Designing an antibody Fv against a Luteolibacter DUF3634 family protein

Target sequence: MLWFLKLTSALVLVIREGRLEVAKGNLPAHSRRAVEELLAGASVRDATLHTDGSGRIHFSRQVPRDLHQRLRNVLAST

Starting Fv, numbered sequentially along each chain: VH: EVQLQQSGPELVKPGASVKISCKASGYTSTDNIFNWMKQSPEKSLEWIGEIYLNTGKTTDNQKFKAKATLTVDKSSSTAYMQLKSLTSEDSAVYYCARDDSPYWGQGTSVTVSS VL: DIVLTQSPASLAVSLGQRATISCRASESVDYDGFLTLQWYQQKPGQPPKVLIYAGSKLFSGVPARFSGSGSGTDFSLNIHPVEEDDIAMYFCQQGFSNPTTFGGGTKLEIK

A model of the two together, with the target as the first chain:
Amino acid sequence: MLWFLKLTSALVLVIREGRLEVAKGNLPAHSRRAVEELLAGASVRDATLHTDGSGRIHFSRQVPRDLHQRLRNVLAST
Amino acid sequence: EVQLQQSGPELVKPGASVKISCKASGYTSTDNIFNWMKQSPEKSLEWIGEIYLNTGKTTDNQKFKAKATLTVDKSSSTAYMQLKSLTSEDSAVYYCARDDSPYWGQGTSVTVSS
Amino acid sequence: DIVLTQSPASLAVSLGQRATISCRASESVDYDGFLTLQWYQQKPGQPPKVLIYAGSKLFSGVPARFSGSGSGTDFSLNIHPVEEDDIAMYFCQQGFSNPTTFGGGTKLEIK
Repeated sequence: MLWFLKLTSALVLVIREGRLEVAKGNLPAHSRRAVEELLAGASVRDATLHTDGSGRIHFSRQVPRDLHQRLRNVLAST
Repeated sequence: EVQLQQSGPELVKPGASVKISCKASGYTSTDNIFNWMKQSPEKSLEWIGEIYLNTGKTTDNQKFKAKATLTVDKSSSTAYMQLKSLTSEDSAVYYCARDDSPYWGQGTSVTVSS
Repeated sequence: DIVLTQSPASLAVSLGQRATISCRASESVDYDGFLTLQWYQQKPGQPPKVLIYAGSKLFSGVPARFSGSGSGTDFSLNIHPVEEDDIAMYFCQQGFSNPTTFGGGTKLEIK
């Protein structure tokens, strides 16, 4: 877990051993499934995603850059 | 605000094991991740590992994988660290801390002497 | 592992003056603009206390005379004006990657 990230984030998603965990905030079921499908398709096993208070989305290095816009679209529609 | 209360000091013989505790109190709406640190007599700080209270899942520092075992009791909001096969090199102060709070536990002194 | 190199190892400063402590990381600790670098104060017989998180953000109750600055690999803690209560050890920590690591510490004294 990135230290103190929760203090400045509205939503924190952690992928550990291929499993998505919501460390802070809420993620609707349809958005959870979409995120899980995108990350599983790219074999992402460990990663962090978060949204700041303005809604901007940030990605750890383990999230391939070619998924960033697709993930932004999924999280913005929630 | 979250407060962390650790168990008291331990004086033990080489080869023994100890289990120290860290109890969290206070309200939080986030998931709890406990971290353990070792501070040696030269005041160096080393991370031992993290444990997730809700699932018991751990990430361990490879240096401590054979030395330390992390566990939790979810019902009491308490994290535990067991240190085994103790040597004089394990004499240190051990701290628990959370990734989302500035307040560390008060520390648990472990002294290994023959 | 990310190595944090602190300097100086010890520092003596007159009351009311500025103390500056540096921390250099062997790799960037910048998570997309979130600088995962903390500063701790530790007094004898006490646990470390977090002063600064995310490179420059103060926790509530921390005096404004403490400030943090820096980018990706190079960070500084400033104390101005230095007061008697500031006699302590100071550590940086990177919270970017496992294992989280700490600097070797800087002892601040009043001369």

All structures and binding effects described here are computed predictions, not bench measurements.

Trial 1 pairs VL F34S with VL G95A and outperforms the starting design in silico. F34 lay against target F4 and L5, whereas the small serine makes no lasting contact. Position 95 trades a backbone hydrogen bond with target W3 for contact with F4, plausibly through the added methyl. The Fv also resettles, bringing VH N35 and M37 against target M1. Neither swap can take sole credit, and both enter the incumbent.

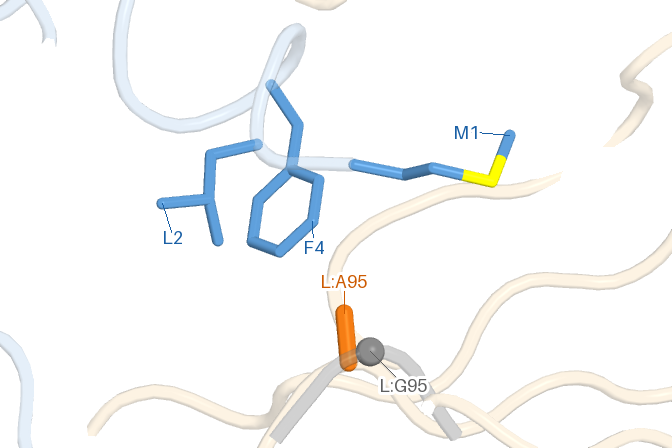
VL G95A near target M1, L2 and F4, with the old binder laid onto the new pose (old side chain gray, new orange, target blue). The close-ups each come from a single predicted structure, whose polar contacts are dashed; the text follows the consensus of the predictions, so the two can differ.

Trial 2, VH I33D with VL F59L, underperforms the incumbent badly, and the model cannot place the Fv reliably. I33 rested on target A23, and F59 on target W3. A carboxylate beside a methyl group and the loss of a ring beside tryptophan could each be costly.

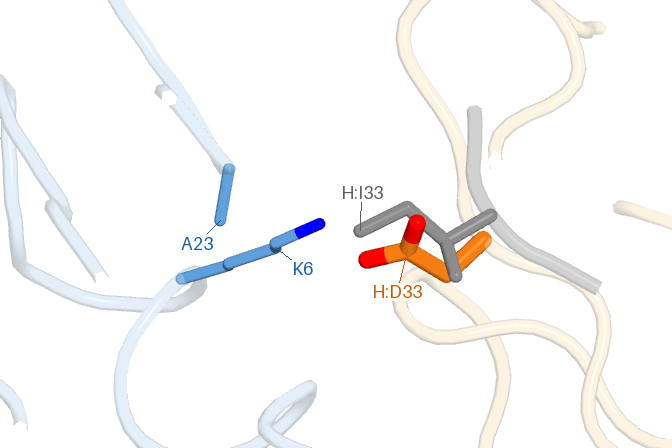
VH I33D beside target K6 and A23, with the variant laid onto the earlier pose.

Trial 3 combines VH Y52D and VL A95G, and it underperforms. Y52 lay against target E21, while the shorter aspartate, which shares that residue's charge, makes no consistent contact. G95 recovers the backbone bond to target W3 but gives up F4. The Fv moves, and VH T58 and T59 lose their hydrogen bonds to target R19.

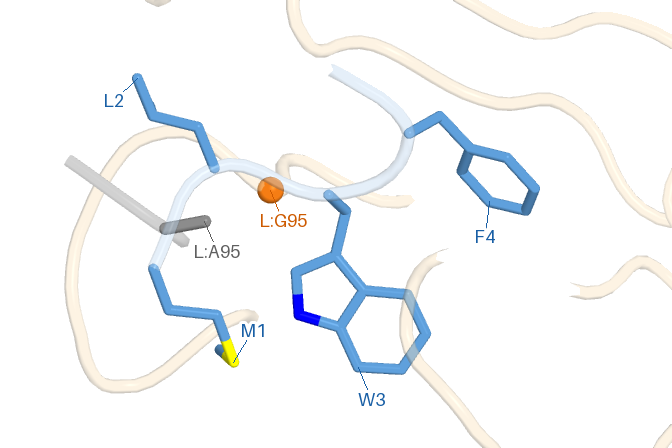
VL A95G with target M1, L2, W3 and F4.

In trial 4, VH D99E alone underperforms by a wide margin, leaving no trustworthy complex. D99 in CDR-H3 hydrogen-bonds to the backbone of target M1 and L2, pairs its own backbone with that of W3, and forms a salt bridge with K6. Glutamate keeps the charge, so its extra methylene probably pushes the carboxylate out of register.

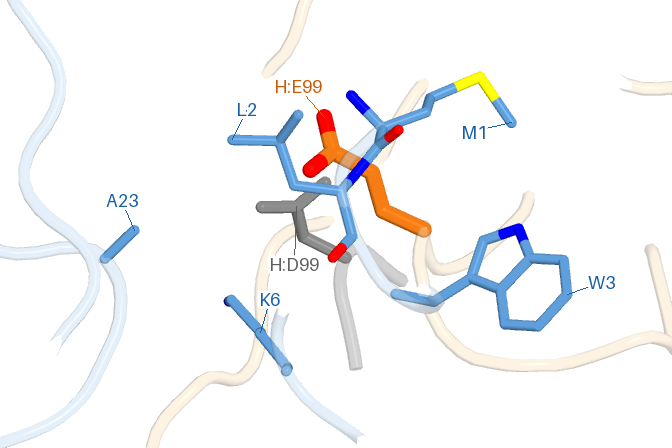
VH D99E among target M1, L2, W3, K6 and A23, with the variant laid onto the earlier pose.

Trial 5 tests VH K57I, which underperforms. The lysine only grazed target R19 and E21, and isoleucine settles against R19. However, nearby VH T59 loses its hydrogen bond to R19, and VL Y31 loses its bonds to the backbone of target T48 and L49. These losses may outweigh the new contacts, which include a salt bridge from VL D32 to target R56.

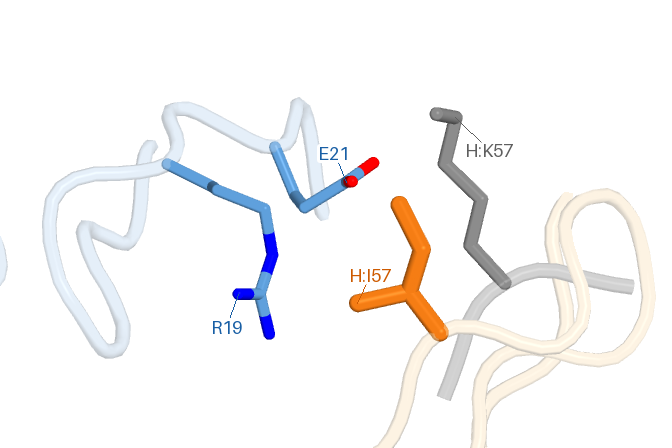
VH K57I beside target R19 and E21.

Trial 6 joins VH D99E to VL N98T and heavily underperforms, with no dependable placement. Besides disturbing the D99 network, it replaces an asparagine that touched target R16 and made a backbone hydrogen bond with target D46. D99E does comparable damage alone, so little can be learned about the threonine.

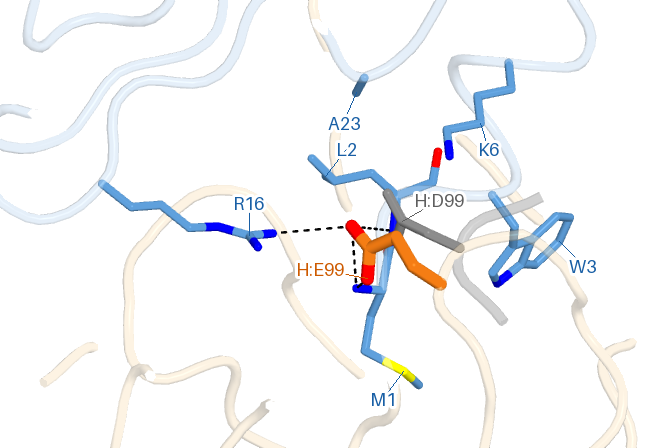
VH D99E with target M1, L2, W3, K6, R16 and A23.

Trial 7 introduces VL S34Y and VL T36W, and the pair outperforms the incumbent. Where serine had no stable partner, Y34 reaches target L5, H50 and H58. T36 touched only target F4, while W36 spreads across L5, T48, H50, F59 and S60. The broad rings appear to cover hydrophobic and histidine surface that the small residues could not, although VL Y31 loses its hold on T48. Both swaps are kept, their shares of the gain unresolved.

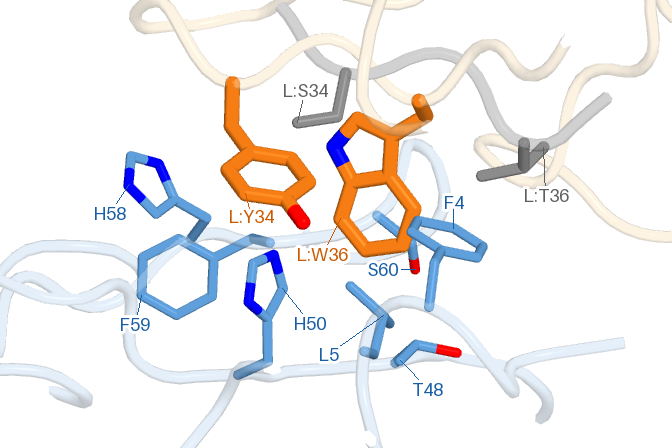
VL T36W and S34Y with target F4, L5, T48, H50, H58, F59 and S60.

With VH D100N and VL Y34T, trial 8 underperforms severely and yields no credible binding mode. Threonine is probably too short to replace the tyrosine's contacts with target L5, H50 and H58. D100 only brushed target W3 and K6, but its charge may have helped near the lysine, so either swap could be responsible.

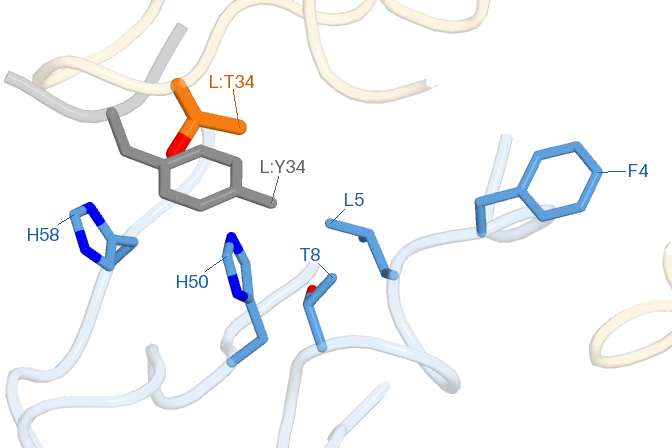
VL Y34T with target F4, L5, T8, H50 and H58.

Trial 9, VH N35S plus VL Y34F, underperforms. S35 still touches target M1, and F34 keeps the tyrosine's partners while adding target F4. The visible loss is at VH D99, which no longer hydrogen-bonds to the backbone of target M1 and L2. N35 may help arrange that site, though a role for the missing tyrosine hydroxyl cannot be excluded.

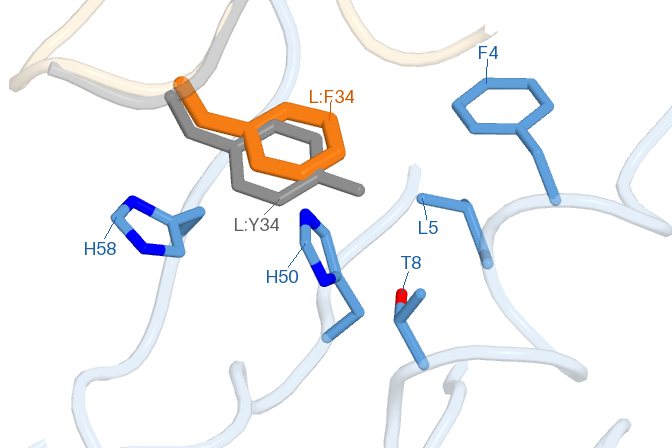
VL Y34F with target F4, L5, T8, H50 and H58.

Trial 10 brings VH P102M and VL S97K, and underperforms so sharply that the Fv's position becomes uncertain. P102 sat against target W3, while S97 touched target R61 and hydrogen-bonded to Q62. Methionine may loosen CDR-H3, and lysine would put a positive charge beside the arginine.

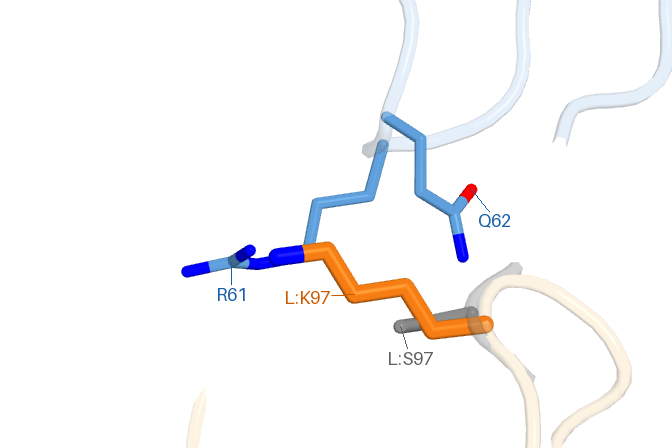
VL S97K near target R61 and Q62, with the variant laid onto the earlier pose.

Trial 11 is the single swap VL D30S, which outperforms and becomes the incumbent. Neither residue has a persistent target contact, so local contacts do not explain the gain. Elsewhere, VH K57 forms a salt bridge with target E21 and VL F96 gains a backbone hydrogen bond with target Q62, while VL Y34 lets go of target L5. An indirect adjustment of CDR-L1 is one possibility.

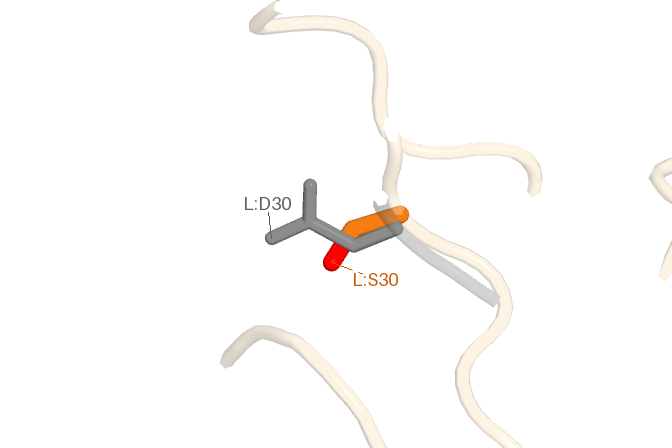
VL D30S, with the old binder laid onto the new pose and no target residue close enough to draw.

In trial 12, VL Y31N and VL D32Q together underperform by a long way. Y31 covered target F59, S60 and R61, whereas asparagine offers just a hydrogen bond to the F59 backbone. D32 hydrogen-bonded to target H58, but the neutral glutamine only skims H58, R65, H68 and R72. The Fv reorients and VH N35 and M37 leave target M1, suggesting that this CDR-L1 pair helps seat both chains.

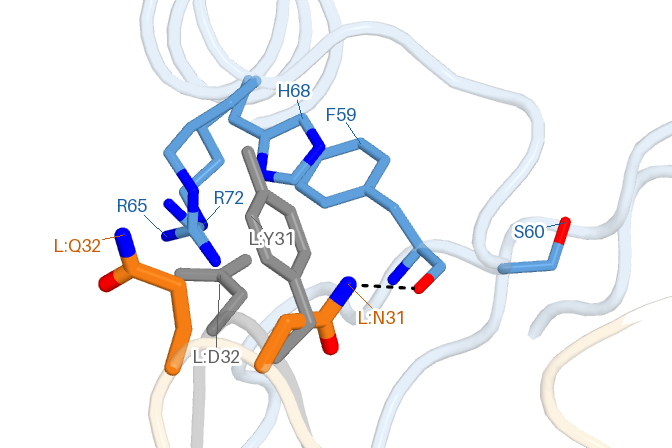
VL Y31N and D32Q near target F59, S60, R65, H68 and R72, with the old binder laid onto the new pose.

Trial 13 makes one swap, VL S97P, and underperforms drastically. The serine now lay only loosely by target D46 and Q62, and proline is similarly peripheral at R61 and Q62. Yet VH D99 loses its backbone bond to target W3 and its salt bridge with K6. Proline's constrained backbone may reshape CDR-L3 and disturb the fit farther away.

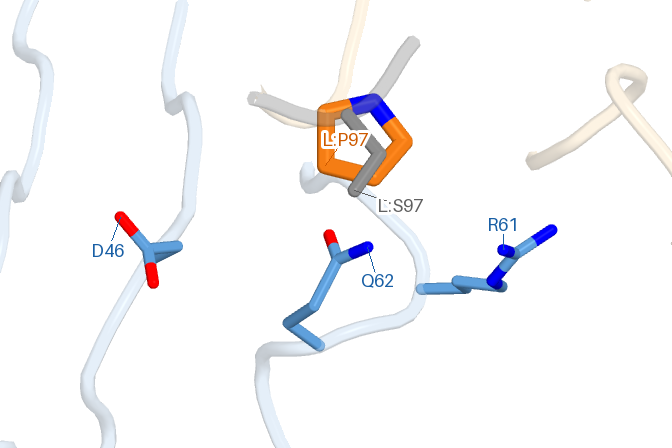
VL S97P with target D46, R61 and Q62.

Trial 14 couples VH S101T with VL Y31M and underperforms. Position 101 hardly meets target W3 either way. Methionine swaps the tyrosine's broad contact with target F59, S60 and R61 for glancing ones with H58, F59, R65 and H68, and VH T58 loses its bond to target R19. As in trial 12, a flat ring seems the better fit, although neither trial isolates position 31.

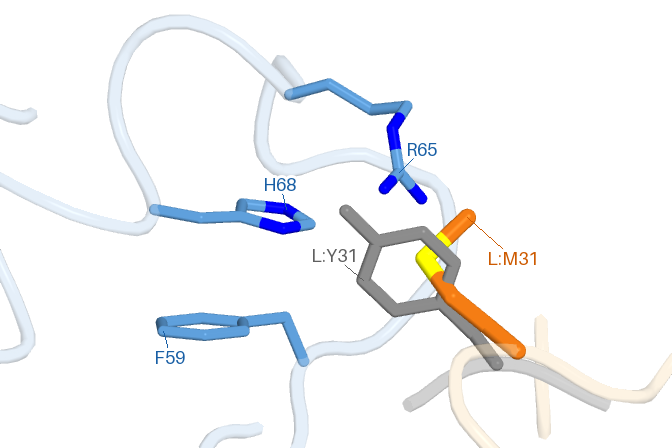
VL Y31M near target F59, R65 and H68, with the old binder laid onto the new pose.

For trial 15, VH Y52D and VH D99E, the result is a steep underperformance. D52 again lacks the tyrosine's contact with target E21. E99 touches only target L2, with none of the aspartate's hydrogen bonds or its K6 salt bridge. The Fv slips, moving VH N35 and M37 from target M1 to W3, which supports the idea that side-chain length at 99 sets the register.

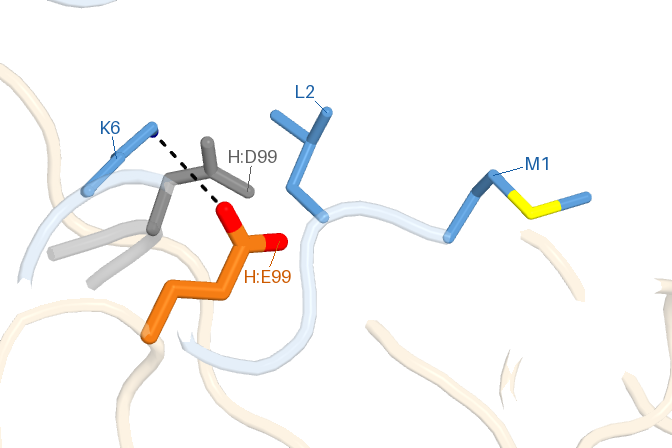
VH D99E with target M1, L2 and K6.

The best design overall comes from trial 11. It carries VL D30S, F34Y, T36W and G95A with VH unchanged, has a confidently modelled interface, and far outperforms the start in silico.

Final sequences: VH: EVQLQQSGPELVKPGASVKISCKASGYTSTDNIFNWMKQSPEKSLEWIGEIYLNTGKTTDNQKFKAKATLTVDKSSSTAYMQLKSLTSEDSAVYYCARDDSPYWGQGTSVTVSS VL: DIVLTQSPASLAVSLGQRATISCRASESVSYDGYLWLQWYQQKPGQPPKVLIYAGSKLFSGVPARFSGSGSGTDFSLNIHPVEEDDIAMYFCQQAFSNPTTFGGGTKLEIK

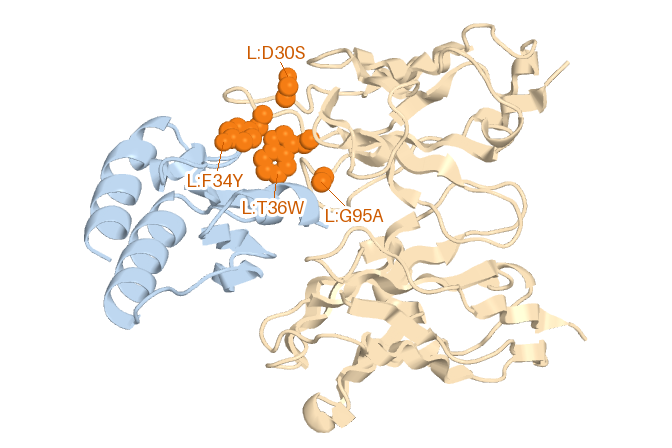
The whole final complex, with the target pale blue, the binder pale orange and side chains that differ from the start as orange spheres.

The predictions favor a binder that encloses the target's N-terminus. VH D99 supplies a short carboxylate suited to the backbone of target M1 and L2 and the charge of K6. VH N35, M37 and W104 surround target M1, VH P102 and VL Y53 and F59 meet target W3, and the small VL A95 touches target F4.

They also favor aromatics in CDR-L1: VL W36 against target L2, F4, L5, T48 and H50, VL Y34 against target H50 and H58, and VL Y31 along target F59 to R61. Polar partners line the edges, with VL D32 at target H58, VL E27 at target R61, and VH E50, K57 and T59 at target R16, E21 and R19 respectively. Serine is preferred to aspartate at VL 30.

The clearest swaps to avoid, each tested alone, are VH D99E, VH K57I and VL S97P. Paired swaps also argue, less firmly, against aspartate at VH 33 or 52, lysine at VL 97, and removing the rings at VL 31, 34 or 59.